The target was thioredoxin from Hoyosellaceae.

Target sequence: MPAIAQVGNSDFWTKVRDSEAAAIVEFWGPWCGLCRAFTPTLEQFAEDNASQLHVFGVHVGNEPDIAAEYGVTSTPTTLVFHQGKVVRTMKGVRSRAELDAELAEFL

Starting nanobody (VHH), numbered sequentially along the chain: QVQLVESGGGLVRTGGSLRLSCAASGSGADINGAKWYRQAPGLQREWIATIYDDGLVEYASSVEGRFTGSRENEETVYLYLNNLEPEDTAVYYCEVVIKKGFKKYWGQGTQVTVSS

Here is the predicted structure of the unmutated complex.
Amino acid sequence: MPAIAQVGNSDFWTKVRDSEAAAIVEFWGPWCGLCRAFTPTLEQFAEDNASQLHVFGVHVGNEPDIAAEYGVTSTPTTLVFHQGKVVRTMKGVRSRAELDAELAEFL
Amino acid sequence: QVQLVESGGGLVRTGGSLRLSCAASGSGADINGAKWYRQAPGLQREWIATIYDDGLVEYASSVEGRFTGSRENEETVYLYLNNLEPEDTAVYYCEVVIKKGFKKYWGQGTQVTVSS
Repeated sequence: MPAIAQVGNSDFWTKVRDSEAAAIVEFWGPWCGLCRAFTPTLEQFAEDNASQLHVFGVHVGNEPDIAAEYGVTSTPTTLVFHQGKVVRTMKGVRSRAELDAELAEFL
Repeated sequence: QVQLVESGGGLVRTGGSLRLSCAASGSGADINGAKWYRQAPGLQREWIATIYDDGLVEYASSVEGRFTGSRENEETVYLYLNNLEPEDTAVYYCEVVIKKGFKKYWGQGTQVTVSS
């Protein structure tokens, strides 16, 4: 059960693409064992950095069109949006240290 | 283009066992994960197990310890039903999400009937 705010067709544009701060988006699914391992780390990262950036989730089974639009074919895949564009792609699991390093410029 | 077939149901006495299978067929039928549900007459459909893509299985409390889910291969999952009770009588369904495009599919259901 993710604590990360979920976005879909009704609010993806406004919450993610229009965001002034970087928006970190985890594409995930309930069948995904790697997501169960990664999501707690991402939740902690989100809590620690809530004043600098936004973190959202996209359930790919419910939002296959969003996944298709951004070429997401595996889970977890984490995209970083800044100023309406994907500026980072992270496929697979990341440790907390890896998240901090990869996203340092947005912190 | 993708079809799901549940099978393995039948009539069994209290304390008996059955193995249900859920098999995907068709182009691009590889399964990311699966969920098992059941629906007894007059009741709402009840989630009973989730089989993850890595083989981990989570269960509803009503069946934990008696039912075992497993992944046979990329197209097939099983649900082993042990120590069956009359309250387990239901149509059992699987829902899968295939790897290609994350599309969801449901099977037609397989009837399990547990007699006293």

All structures and binding effects here were computed, and none has been tested by experiment.

Trial 1 introduced L56R+E58K into the binder's CDR2, and the pair was predicted to be harmful. It replaced a hydrophobic residue and an acid with positive side chains. Neither the start nor the variant could be placed reliably on the target, so contacts could not explain the result. The start remained the running best.

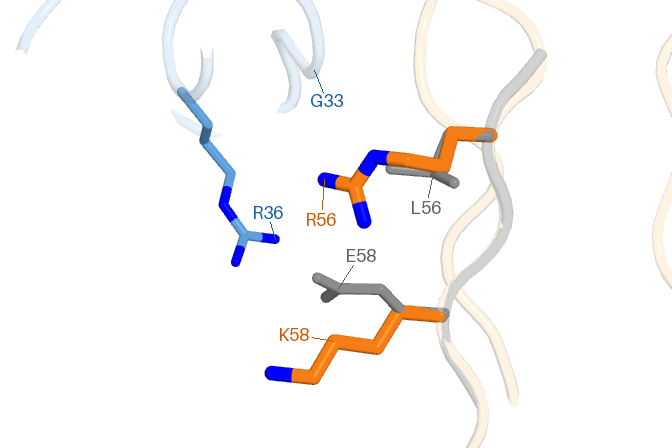
L56R+E58K with target G33 and R36, the old binder laid onto the new pose; in close-ups, old side chains are gray, new ones orange and target residues blue. The close-ups each come from a single predicted structure, whose polar contacts are dashed; a bond that most other predictions lack is treated as absent in the text.

Trial 2 made F102W in CDR3, which left predicted binding about the same. The larger aromatic ring added a hydrogen-bond donor, but the binding mode stayed uncertain, and the mutation was not kept.

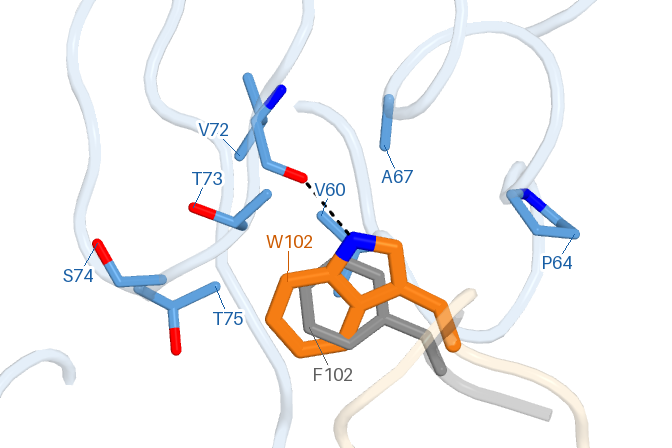
F102W with target V60, P64, A67 and V72 through T75.

Trial 3 tested Y52R in CDR2, and predicted binding was weaker. A flat aromatic side chain gave way to a flexible, positive one. With no dependable placement for either design, the cause was unclear, and Y52 stayed.

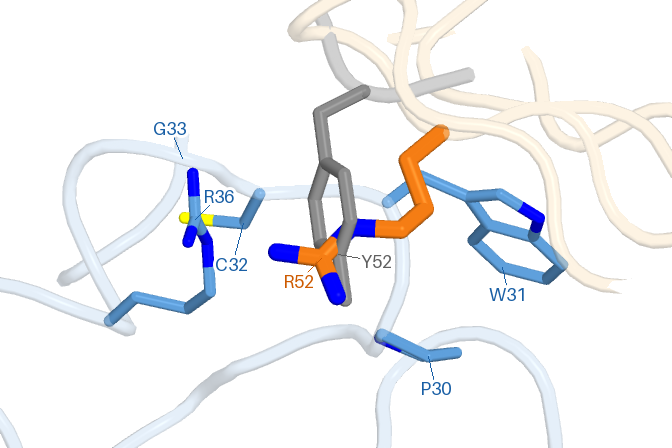
Y52R with target P30, W31, C32, G33 and R36.

Trial 4 changed the binder's G33, in CDR1, to valine, and G33V was predicted to impair binding. Glycine fits tight spaces and backbone angles that valine cannot, which might have mattered, though the models were too uncertain to say. The glycine was retained.

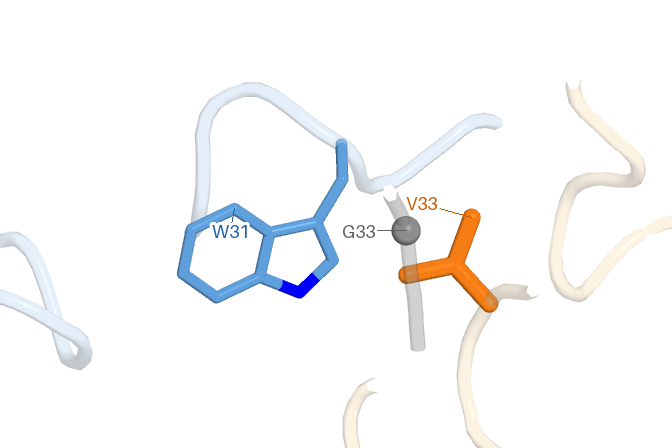
Binder mutation G33V with target W31.

In trial 5, F102N made the binder less likely to bind, by the model. There were still no trustworthy contacts to compare. Since tryptophan had been tolerated at this CDR3 position and a small polar amide was not, a large ring seemed to be preferred. F102 remained.

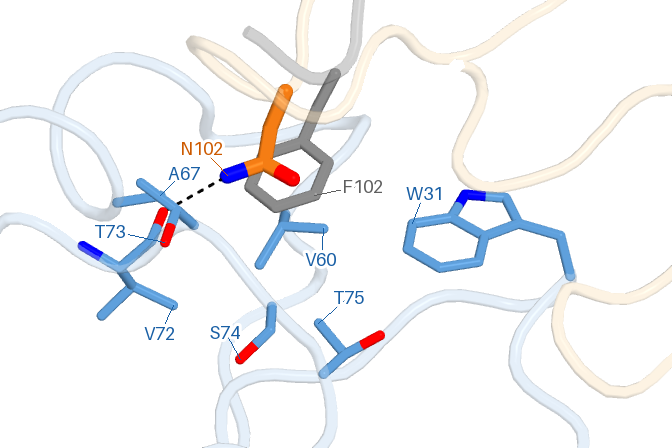
F102N with target W31, V60, A67 and V72 through T75.

Trial 6 combined K35Y+D53F, in CDR1 and CDR2 respectively, and was predicted to be damaging. Both mutations exchanged a charge for a bulky aromatic ring. The complex remained poorly defined and neither could be blamed individually, so both were dropped.

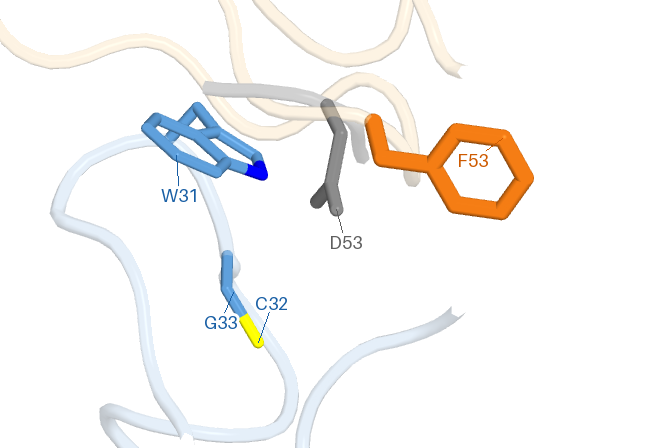
D53F with target W31, C32 and G33.

Trial 7 tried Y52E, which was predicted to be harmful. Again the model settled on no particular binding mode. Both a positive and a negative replacement had now fared worse, suggesting that the tyrosine itself was useful. The start was still the running best.

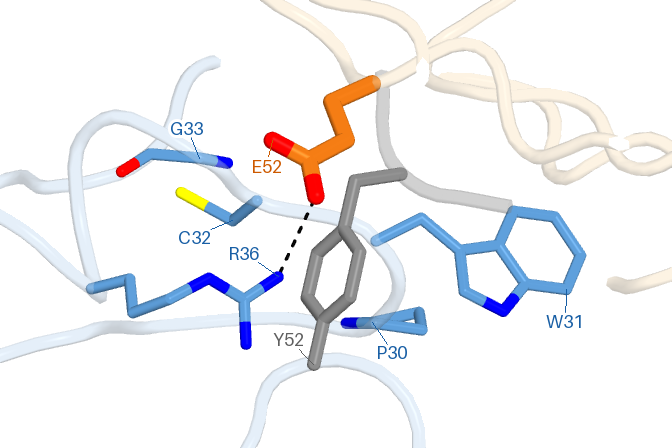
Y52E with target P30, W31, C32, G33 and R36.

Trial 8 made N32V in CDR1, and predicted binding was stronger. Where the asparagine design had lacked a reliable placement, this one had a defined interface, with V32 resting against target W31. That tryptophan directly precedes thioredoxin's active-site cysteine, C32. A compact hydrophobic side chain plausibly suited its broad ring better than an amide, which must give up water to be buried. N32V became the running best.

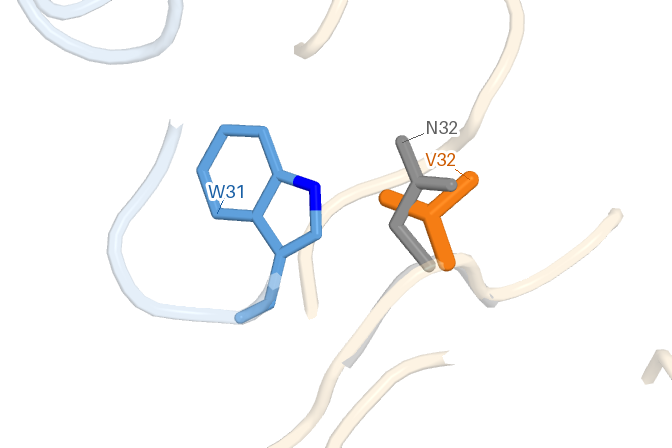
N32V with target W31.

Trial 9 paired T50V in CDR2 with G101M in CDR3, and T50V+G101M was predicted to be harmless, with no clear gain. T50 had grazed target P30, while V50 made no consistent contact. G101 had brushed target P64, and the longer methionine lay against A68 in the same helical region. The effects may have been small or may have cancelled, and neither mutation was carried forward.

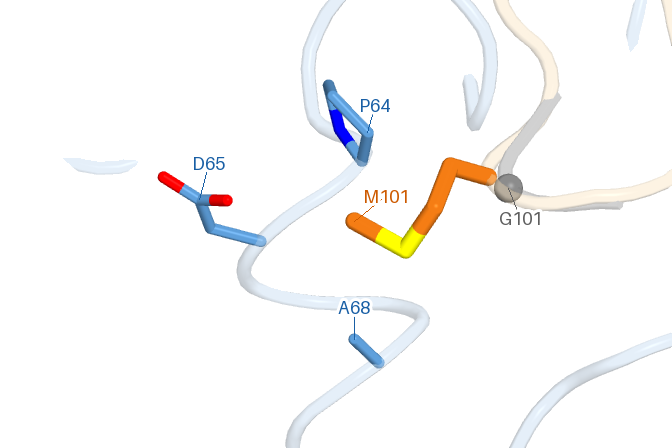
G101M with target P64, D65 and A68.

In trial 10, D53V was predicted to impair binding severely. In the running best, this CDR2 aspartate sat against target W31 and C32, shared a main-chain hydrogen bond with W31, and also hydrogen-bonded to the backbone of target G33. With valine, the binder could no longer be placed reliably. Target G33 lies at the start of a helix, where free backbone NH groups and the helix dipole favor a carboxylate. Valine probably failed because it offered nothing to satisfy them. D53 stayed.

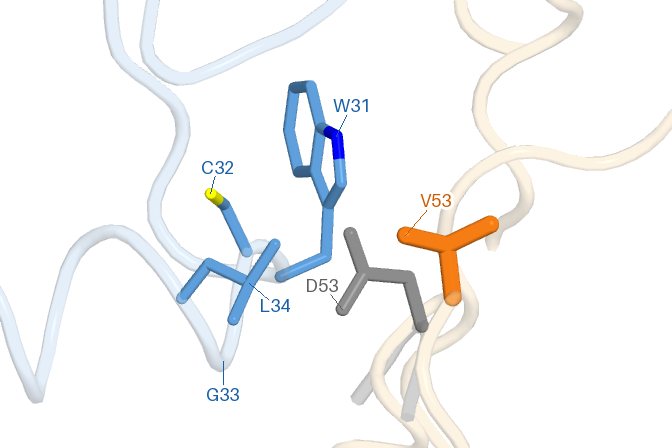
D53V with target W31, C32, G33 and L34.

Trial 11 brought in K35L+F102W, and the combination was predicted to be advantageous. K35 had only skimmed target P30, whereas leucine settled against it, a reasonable match for proline's nonpolar ring. F102 had contacted target W31, V60, A67, T73, S74 and T75. Tryptophan kept these apart from A67 and added a hydrogen bond to the backbone of target V72, presumably through its ring NH. F102W alone had changed little in trial 2, but that design lacked V32, so the credit could not be divided. Both mutations joined the running best.

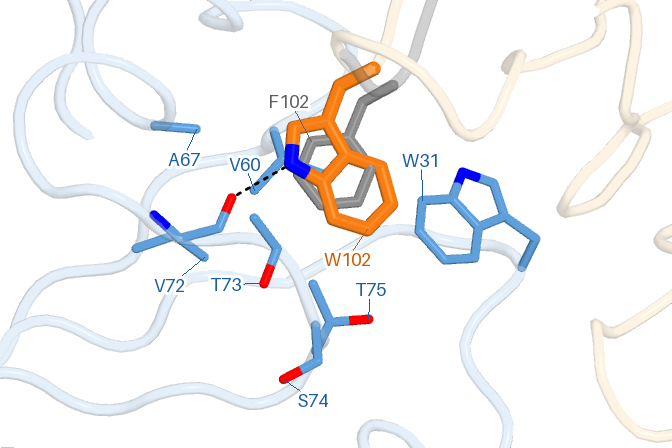
F102W with target W31, V60, A67 and V72 through T75.

Trial 12 applied D53G+W102T, and predicted binding was much weaker. Glycine removed the carboxylate beside target G33, while threonine was far too small to span the surface from target W31 to T75 as W102 had. The variant had no well-defined position on the target. Earlier substitutions made either loss a plausible cause, but this trial could not separate them, and both were discarded.

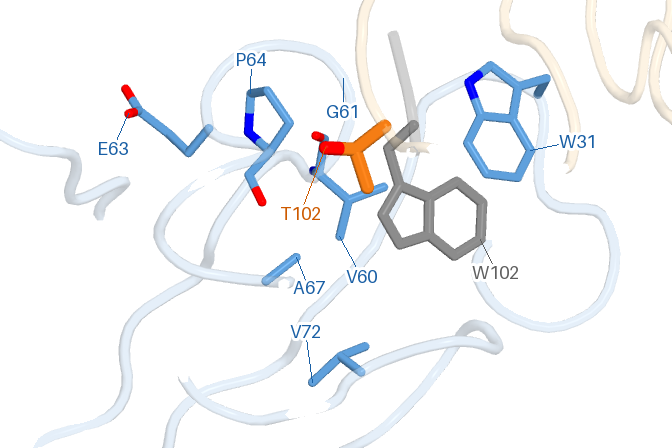
W102T with target W31, V60, G61, E63, P64, A67 and V72, the variant laid onto the earlier design's pose.

Trial 13 tested Y52D, which left the design less likely to bind, by the model. The tyrosine had lain against target W31, C32 and R36. Aspartate still touched W31 and formed a salt bridge with R36, but lost C32. Elsewhere, binder T50 moved closer against W31, and binder E58 made its own contact and salt bridge with R36. These additions apparently did not repay the loss of the broad ring, in keeping with Y52R and Y52E. The tyrosine was kept.

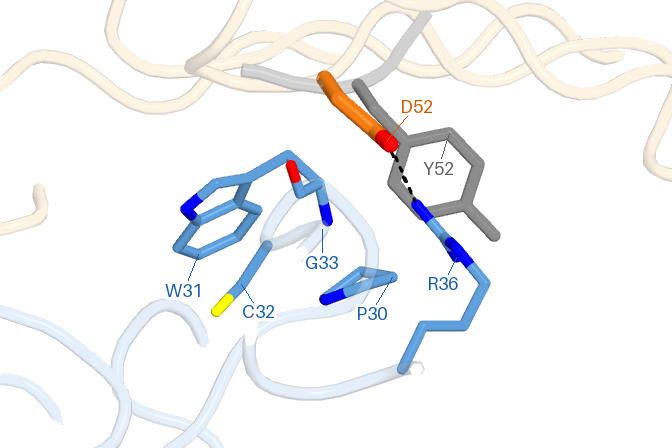
Y52D with target P30, W31, C32, G33 and R36.

Trial 14 made T50A+V97N, in CDR2 and CDR3, and was predicted to be very damaging. T50 had lightly touched target P30 and W31, and V97 had rested on W31. Afterward, the model could not locate the binder with any certainty. Both mutations removed a branched side chain next to the target tryptophan, perhaps loosening the fit around it, though their separate effects were unknown. Neither was retained.

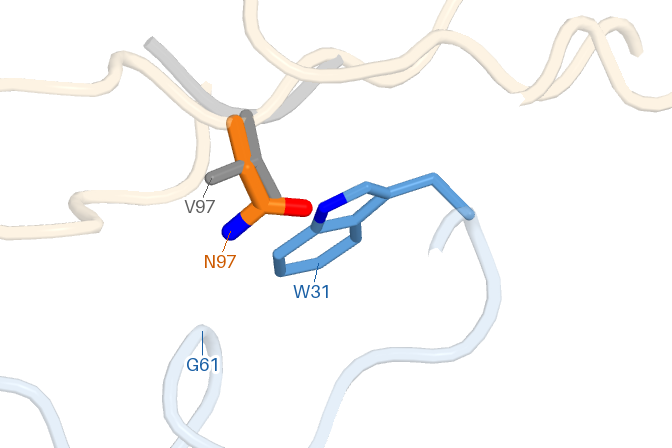
V97N with target W31 and G61.

In trial 15, D54Y in CDR2 was predicted to be harmful. The aspartate had made only a glancing contact with target G33, and tyrosine found no stable partner, although binder E58 gained a salt bridge with target R36. The contacts did not explain the decline well. Losing a negative charge near the helix start was one possibility. The running best was unchanged.

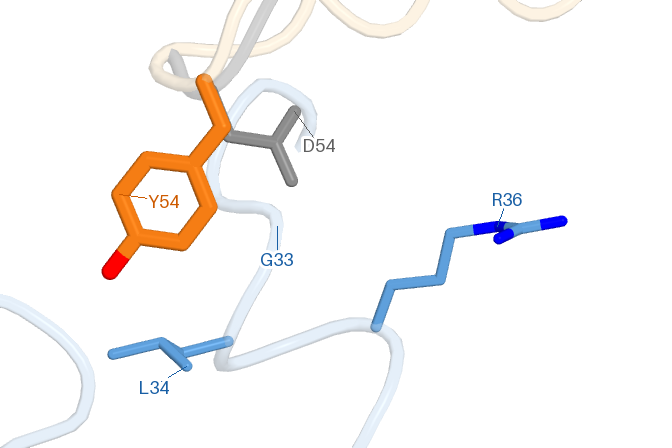
D54Y with target G33, L34 and R36.

Trial 16 introduced V97T, which was predicted to improve binding greatly. Valine had offered target W31 only nonpolar contact. Threonine, nearly identical in shape, kept that contact and added a hydrogen bond to W31, most likely between its hydroxyl and the ring NH. The surroundings also drew closer, with binder L35 now reaching W31 and binder Y52 meeting target G33. Supplying a polar partner without disturbing the fit was the likely benefit. Asparagine, also polar, had a different shape and had been tried only alongside T50A. V97T became the running best.

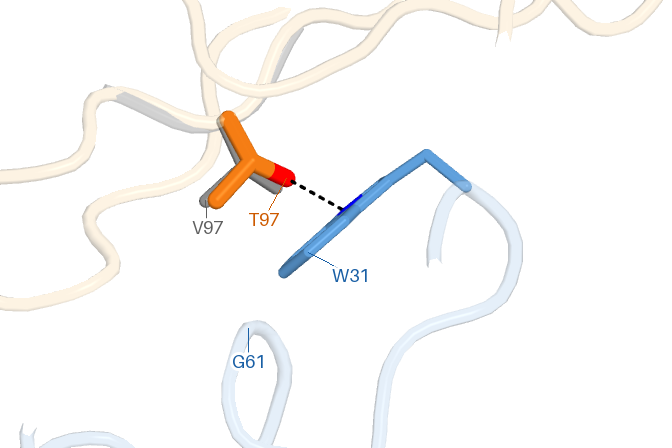
V97T with target W31 and G61.

Trial 17 made E58K on its own, and it was predicted to be tolerated, leaving binding about level. The glutamate had been at the fringe of target R36, and lysine put a like charge near that arginine. Meanwhile, binder D54 formed a salt bridge with R36 and binder L56 came against it, while L35 lost its contact with target W31. The rearrangement may have offset the repulsion. E58K was not adopted.

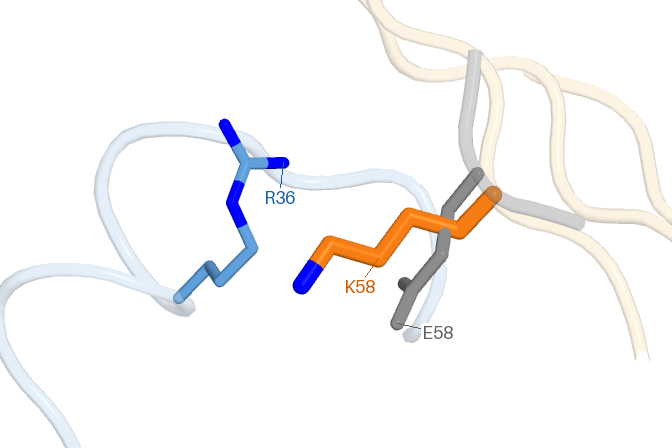
E58K with target R36.

Trial 18 tested A29S in CDR1, and predicted binding was essentially unchanged. Neither alanine nor serine made lasting contact with the target, so the added hydroxyl had no evident partner there. A29 remained.

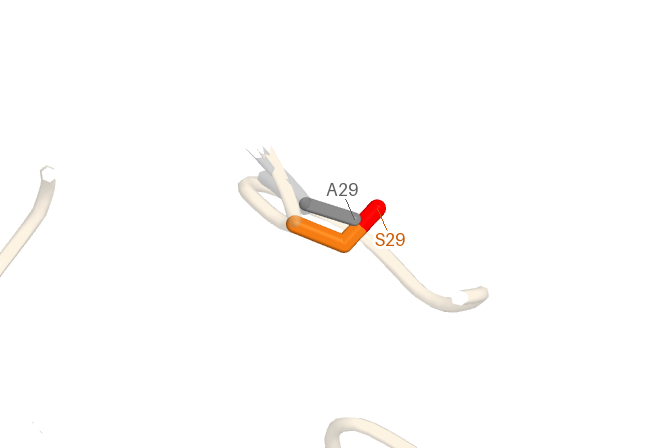
A29S, with no target residue near enough to be drawn.

The best design overall came from trial 16 and carried N32V+K35L+V97T+F102W. Its predicted binding was much stronger than that of the start, and its interface was modeled with confidence.

Final sequence: QVQLVESGGGLVRTGGSLRLSCAASGSGADIVGALWYRQAPGLQREWIATIYDDGLVEYASSVEGRFTGSRENEETVYLYLNNLEPEDTAVYYCEVTIKKGWKKYWGQGTQVTVSS

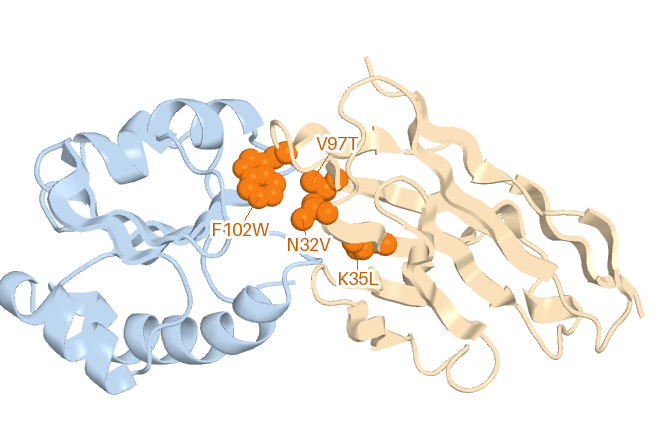
The whole final complex, with the target in pale blue, the binder in pale orange and side chains that differ from the start as orange spheres.

Above all, the predictions favored enclosing target W31 with residues from all three CDRs. That meant a small hydrophobic side chain at binder position 32 and a threonine at 97, which could both touch the tryptophan and hydrogen-bond to it. Leucine at 35 covered target P30 and W31, though its benefit was never isolated. In CDR2, the models favored aspartate at 53 for the backbone around target W31 to G33, and tyrosine at 52 lying across those residues and R36. Position 102 appeared to need a large aromatic ring for target W31, V60 and T73 through T75, with tryptophan also bonding to the V72 backbone. Binder K104 contacted target G61 and hydrogen-bonded to N62, but was never varied.

The predictions argued against charged replacements at binder position 52, losing the aspartate at 53, small polar residues at 102, valine at 33 and tyrosine at 54. No variant that gained a salt bridge to target R36 came out ahead. What the models rewarded was a close fit around target W31, with well-placed hydrogen bonds to it and the nearby backbone.